Mutating a minibinder against a DUF4398 domain protein

The target is a DUF4398 domain-containing protein from Rhodoferax.

Target sequence: MTFKILTGLILTLAQLAATAQTAEPSAQVLDVGAERARITQERAASEVTYAASERVCYSRFAVSDCLSDARKVKRQTTDELRRQELVLNDLERQAKAVEALKRIEANIAAQQEQLEKSAAPETRP

Starting binder sequence: GSSPGSLKLVRFTFRHRGRRVTEYINVDALSAPRPFIRRAIRILERIRRLARGSMTPQMRRESRKYYRRFRRALRRANQ

Backbone model:
């Protein structure tokens, strides 16, 4: 009689590595330099994506509609990136104003301490 | 000018009416004059209002944490 040996099936979860760009709501602490770098990188990526879409469009039957849709997607992306960039510019202006005010306040406090020392008698040998 | 790399932000990303929305607050505003503290509070109130149905536990914790910190900073600035 025939003898059958059942070999175990090894289930490999050859996983979707890597690409989980989360659209999930999130809160992240980061510095402005890192955020500007992200905006620059996404702006460059949108150009690459559009160029690829443009090449695909010219191989299709409805070229004009294909190009119109690709331009619309790029415009939506770059408009949002510009809005974010303008917010970062405003936040940096605010930070510069705060730093200037802190420096002025420190100078005034130092002047006031100097005046108080010159008004208070100090013992001398 | 050169303070771009030193500014710390909290970025809140959420959905409102099917669109992704990104809001920023300036963490250094905690030690700033009143107008900057009040602006950060208004942004946090806006985030809570707009993200009401899409706020994750992590986002809720972070928004509440900074809201309390900025409210405390405002009270100190009023003294």
């Amino acid at each position: 009689m025939t003898f059958k040996i059942l070999t175990g099936l090894i289930l490999t979860l050859a996983q979707l590595a890597a690409t989980a760009q989360t659209a999930e709501p999130s809160a992240q602490v980061l510095d402005v330099g890192a955020e500007r770098a992200r905006i620059t990188q996404e702006r460059a990526a949108s150009e690459v994506t559009y160029a690829a879409s443009e090449r695909v469009c010219y191989s299709r039957f409805a070229v004009s509609d294909c190009l119109s849709d690709a331009r619309k997607v790029k415009r939506q992306t770059t408009d949002e990136l510009r809005r974010q960039e303008l917010v970062l510019n405003d936040l940096e202006r605010q930070a510069k104003a705060v730093e200037a005010l802190k420096r002025i306040e420190a100078n005034i406090a130092a002047q006031q301490e100097q005046l108080e020392k010159s008004a208070a008698p100090e013992t001398r040998p | 000018g050169s303070s771009p790399g030193s500014l710390k932000l909290v970025r809140f990303t959420f959905r409102h009416r099917g669109r992704r929305v990104t809001e920023y607050i300036n963490v250094d505003a905690l030690s700033a004059p009143r107008p900057f503290i009040r602006r950060a509070i208004r942004i946090l109130e806006r985030i809570r209002r707009l993200a009401r149905g899409s706020m994750t536990p992590q986002m809720r914790r972070e928004s509440r944490k900074y809201y309390r910190r900025f409210r405390r900073a405002l009270r100190r600035a009023n003294q």

All structures and binding outcomes here are computed predictions, not laboratory measurements.

Design 1. Will the target be bound less tightly after mutating the binder's Val10 to Leu and Ser31 to Trp?

Result: No, it is predicted to be bound more tightly, and this becomes the current lead. Val10, in the first strand, only grazes target Ala27, Gln28 and Val29, whereas the longer Leu packs against Ala27. Position 31, in the first helix, just brushes target Lys102 before and after. Closer strand packing may explain the gain, but neither mutation is tested alone.

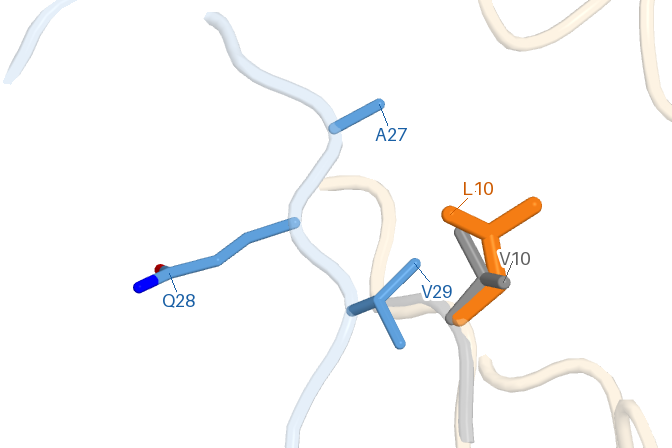
Val10 to Leu beside target Ala27, Gln28 and Val29, with the old side chain gray, the new one orange and target residues blue. The close-ups each come from a single predicted structure, whose polar contacts are dashed; the text follows the consensus of the predictions, so the two can differ.

Design 2. What is mutating the current lead's Pro4 to Ser and Phe36 to Asn likely to do to binding?

Result: Likely diminish it greatly, so neither mutation is kept. Pro4, in the opening loop, has no stable target contact, while Phe36, in the second helix, rests against target Gln94 and Val98. The variant cannot be placed reliably on the target, so its contacts are unknown, and either mutation could be responsible.

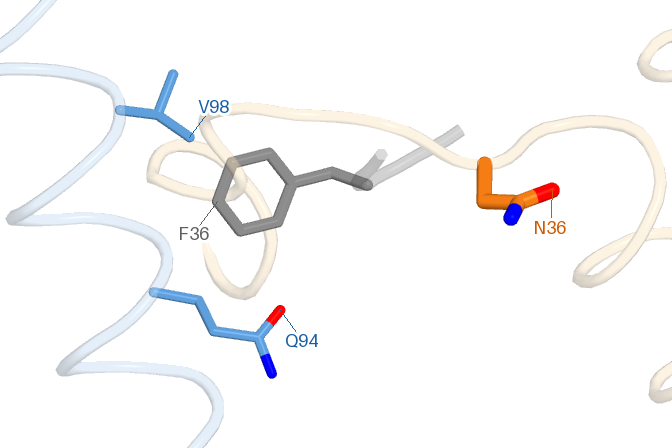
Phe36 to Asn near target Gln94 and Val98, with the variant overlaid on the earlier design's pose.

Design 3. Would mutating binder Phe14 to Leu likely compromise the hold on the target?

Result: Unlikely; the predicted hold stays about the same, and the current lead stands. Both residues at this first-strand position only skim target Pro25. A smaller hydrophobic side chain apparently serves as well as the ring.

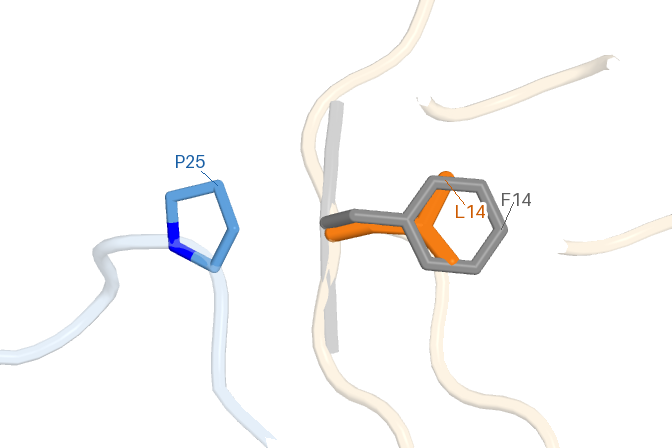
Phe14 to Leu beside target Pro25.

Design 4. Is mutating its Pro4 to Ile likely to make the binder stickier toward the target?

Result: No, predicted binding is essentially unchanged, so Pro4 stays. Where Pro makes no lasting contact, Ile lies against Ala95, Lys96 and Glu99 on a target helix, and binder Arg39 picks up packing with target Gln94. The added contacts bring no evident benefit, perhaps because pinning down a terminal loop has its own cost.

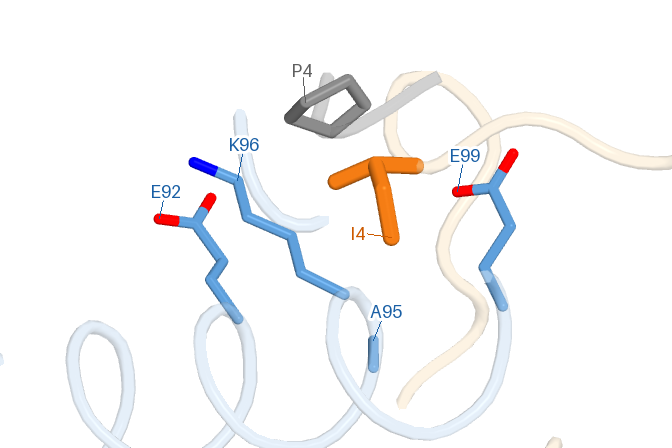
Pro4 to Ile with target Glu92, Ala95, Lys96 and Glu99.

Design 5. Consider Thr13 to Ser in the binder. Does it raise, lower or preserve binding to the target?

Result: It roughly preserves computed binding, and the current lead is unchanged. Both residues make the same backbone hydrogen bond from the first strand to target Ser26, a bond that does not need Thr's methyl group. Elsewhere, binder Leu9 gains contact with target Leu91.

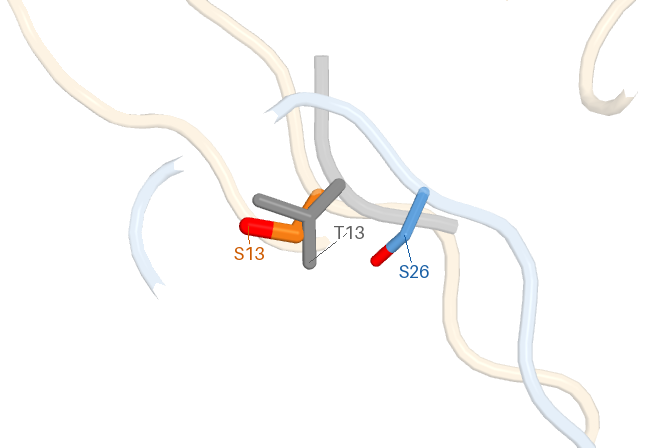
Thr13 to Ser beside target Ser26.

Design 6. Would mutating binder Ser2 to His be a gain or a loss for binding?

Result: Neither one is predicted, and Ser2 stays. Near the start of the chain, Ser2 only grazes target Glu99, and His finds no consistent partner. This position seems peripheral to the interface.

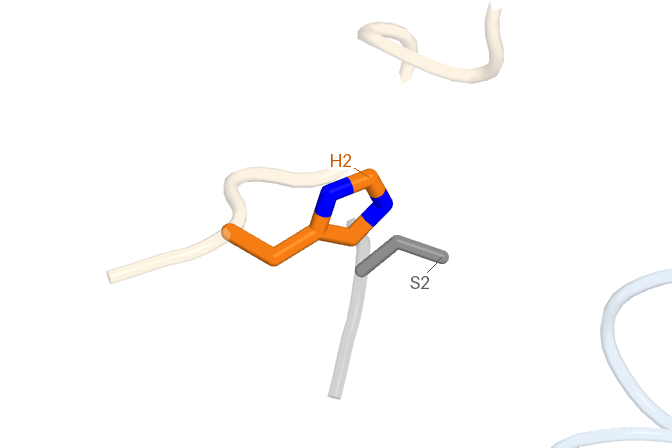
Ser2 to His, with no target residue near enough to draw.

Design 7. Will the target be bound less tightly after mutating binder Arg11 to Tyr?

Result: Yes, far less tightly in the prediction, so Arg11 stays. From the first strand, Arg11 hydrogen-bonds to target Gln28, including backbone to backbone, packs against Leu30 and forms a salt bridge with Glu35, despite the target's like-charged Arg38 nearby. With Tyr, no dependable bound arrangement emerges. A neutral, rigid ring cannot replace the salt bridge and may fit poorly where a flexible chain lies.

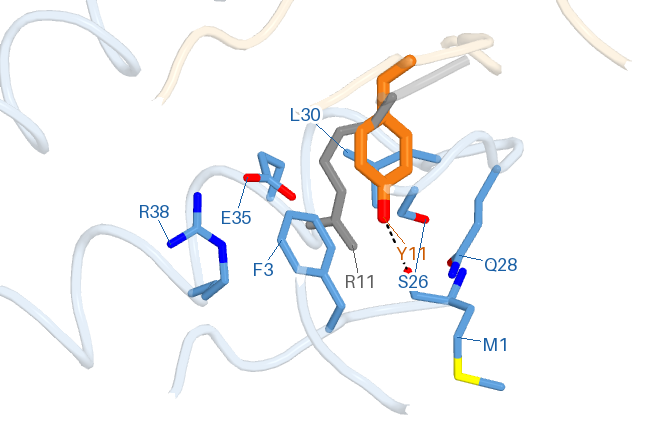
Arg11 to Tyr with target residues including Gln28, Leu30, Glu35 and Arg38.

Design 8. What is mutating binder Phe36 to Ser and Glu62 to Val likely to do to binding?

Result: Likely nothing, so the current lead stands. Ser36 gives up the ring's packing against target Gln94 and Val98, only brushing the latter. In the third helix, Val62 meets target Ala27 as Glu does, while binder Gln58 stops packing there. Phe36 is thus dispensable, at least alongside Val62, so losing its ring is an incomplete explanation for design 2.

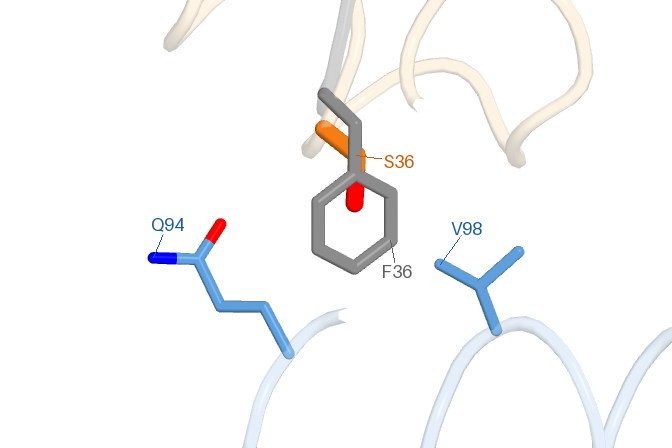
Phe36 to Ser near target Gln94 and Val98.

Design 9. Would mutating binder Met59 to Tyr likely compromise the hold on the target?

Result: Yes, the modelled hold weakens, and Met59 stays. Both side chains reach from the third helix to target Pro25 and Ser26. With Tyr, however, neighbouring binder Gln58 loses its packing against target Ala27 and its hydrogen bond to that residue's backbone. The bulkier ring may nudge the helix away, a cost apparently not repaid by new contact between binder Leu9 and target Leu91.

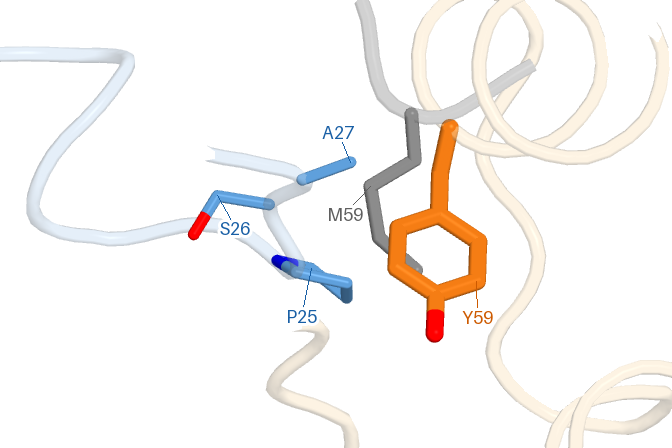
Met59 to Tyr beside target Pro25, Ser26 and Ala27.

Design 10. Is mutating its Thr13 to Asp likely to make the binder stickier toward the target?

Result: No, it is predicted to be less sticky, and the mutation is dropped. Asp keeps the backbone pairing with target Ser26 and adds a hydrogen bond to it, while binder Pro33 gains contact with target Leu101. Binder Arg11, however, loses a hydrogen bond to target Gln28. Asp is generally a poor strand former and costly to pull from water, which may outweigh its new bond.

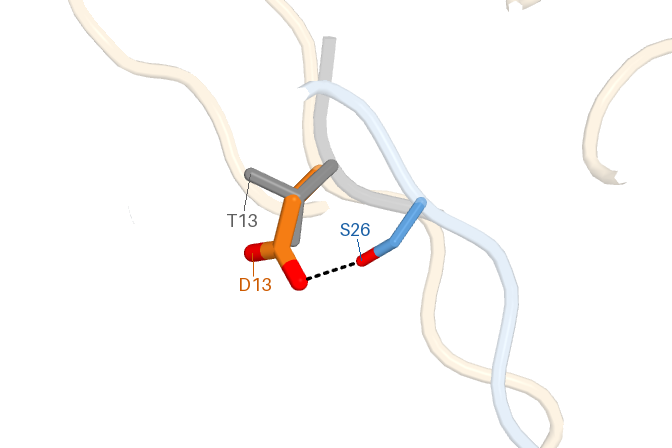
Thr13 to Asp beside target Ser26.

Design 11. Consider Thr13 to Val in the binder. Does it raise, lower or preserve binding to the target?

Result: It raises predicted binding, and this becomes the current lead. Val retains the backbone bond to target Ser26 and adds packing against Ala23. Binder Phe36 and Arg39 gain contact with target Leu101 and Gln94 respectively, while binder Gln58 loses packing with target Ala27. Val keeps Thr's strand-friendly branched shape but replaces its hydroxyl with a methyl. With Ser neutral and Asp worse, the position appears to tolerate small polar groups, resist negative charge and prefer a nonpolar one.

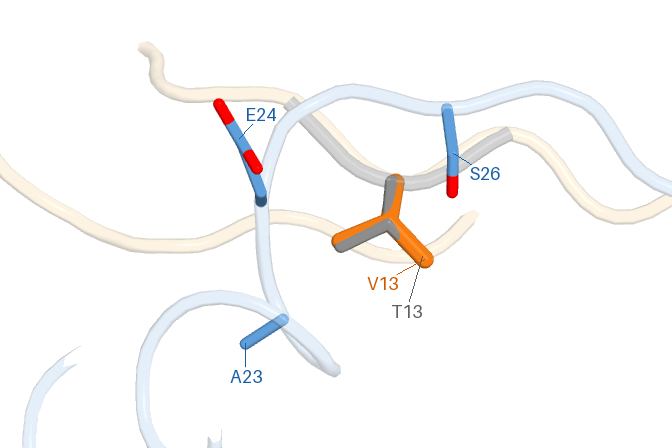
Thr13 to Val with target Ala23, Glu24 and Ser26.

Design 12. Would mutating binder Arg11 to Lys and Tyr66 to Phe be a gain or a loss for binding?

Result: Neither one, as modelled, so neither mutation is kept. Lys preserves the backbone pairing with target Gln28 and the salt bridge with Glu35. It loses Arg's additional hydrogen bond to Gln28 but packs against target Leu30 and Glu35. In the third helix, Phe66 meets target Val29 just as Tyr does, while binder Leu10 loses its packing with target Ala27 and Gln28. Set beside design 7, this suggests that position 11 needs a long, positive side chain.

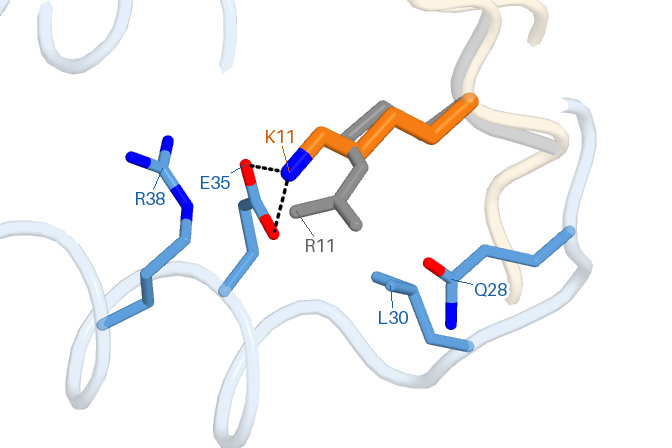
Arg11 to Lys with target Gln28, Leu30, Glu35 and Arg38.

Design 13. Will the target be bound less tightly after mutating binder Arg11 to Lys and Glu62 to Gln?

Result: Yes, weaker binding is predicted, and the current lead stands. Lys again keeps the salt bridge to target Glu35 but loses the extra bond to Gln28, and binder Leu10 again loses its packing. Gln62 meets target Ala27 as Glu does, and binder Arg20 is no longer near the like-charged target Arg38. Comparison with design 12 points to Gln62 or the absence of Phe66, but the contacts do not explain the drop. Lost charge alone is unconvincing, since design 8 tolerates Val62.

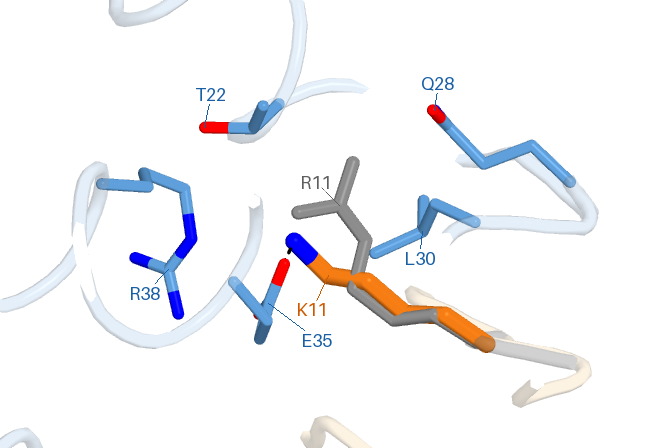
Arg11 to Lys with target Thr22, Gln28, Leu30, Glu35 and Arg38.

Design 14. What is mutating binder Leu7 to Arg and Leu9 to Met likely to do to binding?

Result: Likely diminish it sharply, so both are dropped. Leu7, just before the first strand, makes a backbone hydrogen bond with target Val32 and nestles among Val32, Leu91, Glu92 and Ala95. Arg loses that bond and merely skims Glu92 and Ala95. Met9 keeps Leu's backbone bond to target Leu30 and its packing with Val32 and Leu91, and also packs against Leu30. Binder Leu10 and Pro33 lose target packing as well. A charge in the largely hydrophobic site at position 7 is the likelier cause, though it is not tested alone.

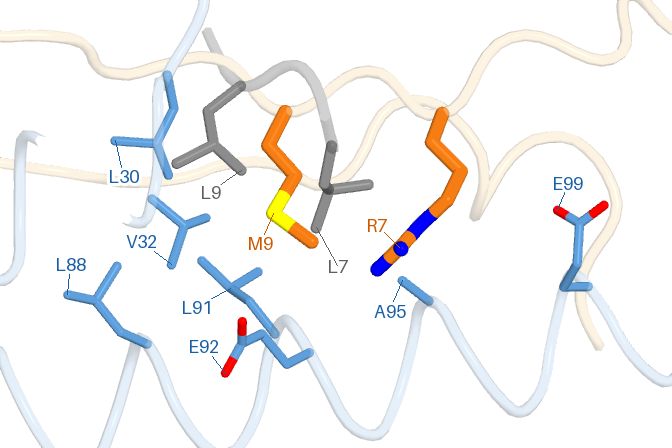
Leu7 to Arg and Leu9 to Met with target residues including Leu30, Val32, Leu91, Glu92 and Ala95.

Design 15. Would mutating binder Ala32 to Tyr likely compromise the hold on the target?

Result: Unlikely; the hold is predicted to tighten, and this becomes the current lead. From the loop before the second helix, Ala32 reaches only target Val98, whereas Tyr spans Gln94 and Val98. The ring probably covers more of this helix surface, enough to offset the contacts that binder Phe36 loses with target Leu101 and binder Arg39 with target Gln94.

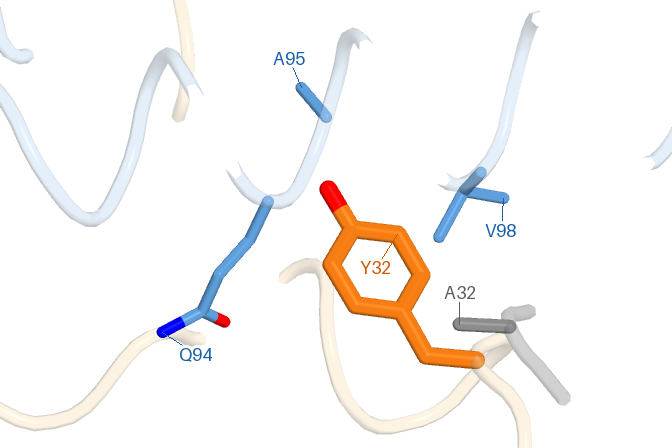
Ala32 to Tyr beside target Gln94, Ala95 and Val98.

Design 16. Is mutating its Phe14 to Gln likely to make the binder stickier toward the target?

Result: No, it is predicted to be far less sticky, and Phe14 stays. Both residues only graze target Pro25, so direct contact does not explain the loss. Farther away, binder Lys8, Leu10 and Asn26 lose packing with target Asp31, Gln28 and Leu91 respectively. Since Leu is tolerated here, a hydrophobic side chain may support the binder's own fold and keep the strand in position.

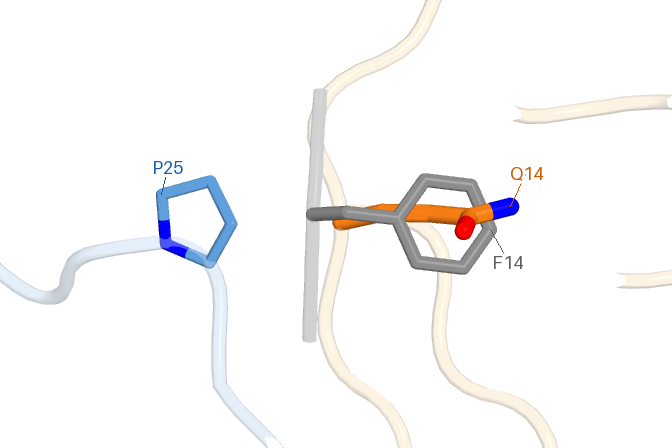
Phe14 to Gln beside target Pro25.

The best overall is design 15, carrying Val10 to Leu, Thr13 to Val, Ser31 to Trp and Ala32 to Tyr. It is predicted to bind far better than the start, with a confidently modelled interface.

Final binder sequence: GSSPGSLKLLRFVFRHRGRRVTEYINVDALWYPRPFIRRAIRILERIRRLARGSMTPQMRRESRKYYRRFRRALRRANQ

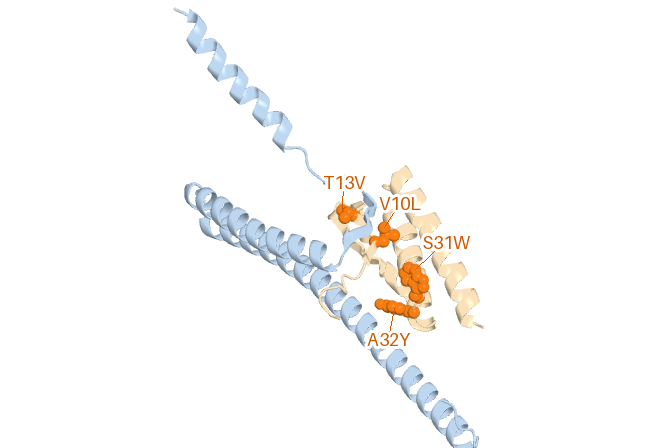
The whole final complex, with the target pale blue, the binder pale orange and side chains that differ from the start as orange spheres.

The predictions favor a binder that pairs with the target's strand, with binder positions 7, 9, 11 and 13 making backbone hydrogen bonds to target Val32, Leu30, Gln28 and Ser26. They favor leucines at 7 and 9 against target Val32 and Leu91, a long positive side chain at 11 for target Glu35, Val at 13 and a hydrophobic residue at 14. Leu10 is favored in company with Trp31.

Around that strand, binder Tyr32 and Phe36 cover target Gln94 and Val98, with clearer evidence for a ring at 32, while binder Gln58 and Met59 hold the target's Pro25 to Ala27 stretch. Binder Tyr24, never varied, hydrogen-bonds to target Glu35, Arg38 and Gln84 and packs against Val87 and Leu88. The predictions argue against Tyr at binder positions 11 or 59, Asp at 13, Gln at 14 and probably Arg at 7, and against pairing Ser4 with Asn36 or Lys11 with Gln62.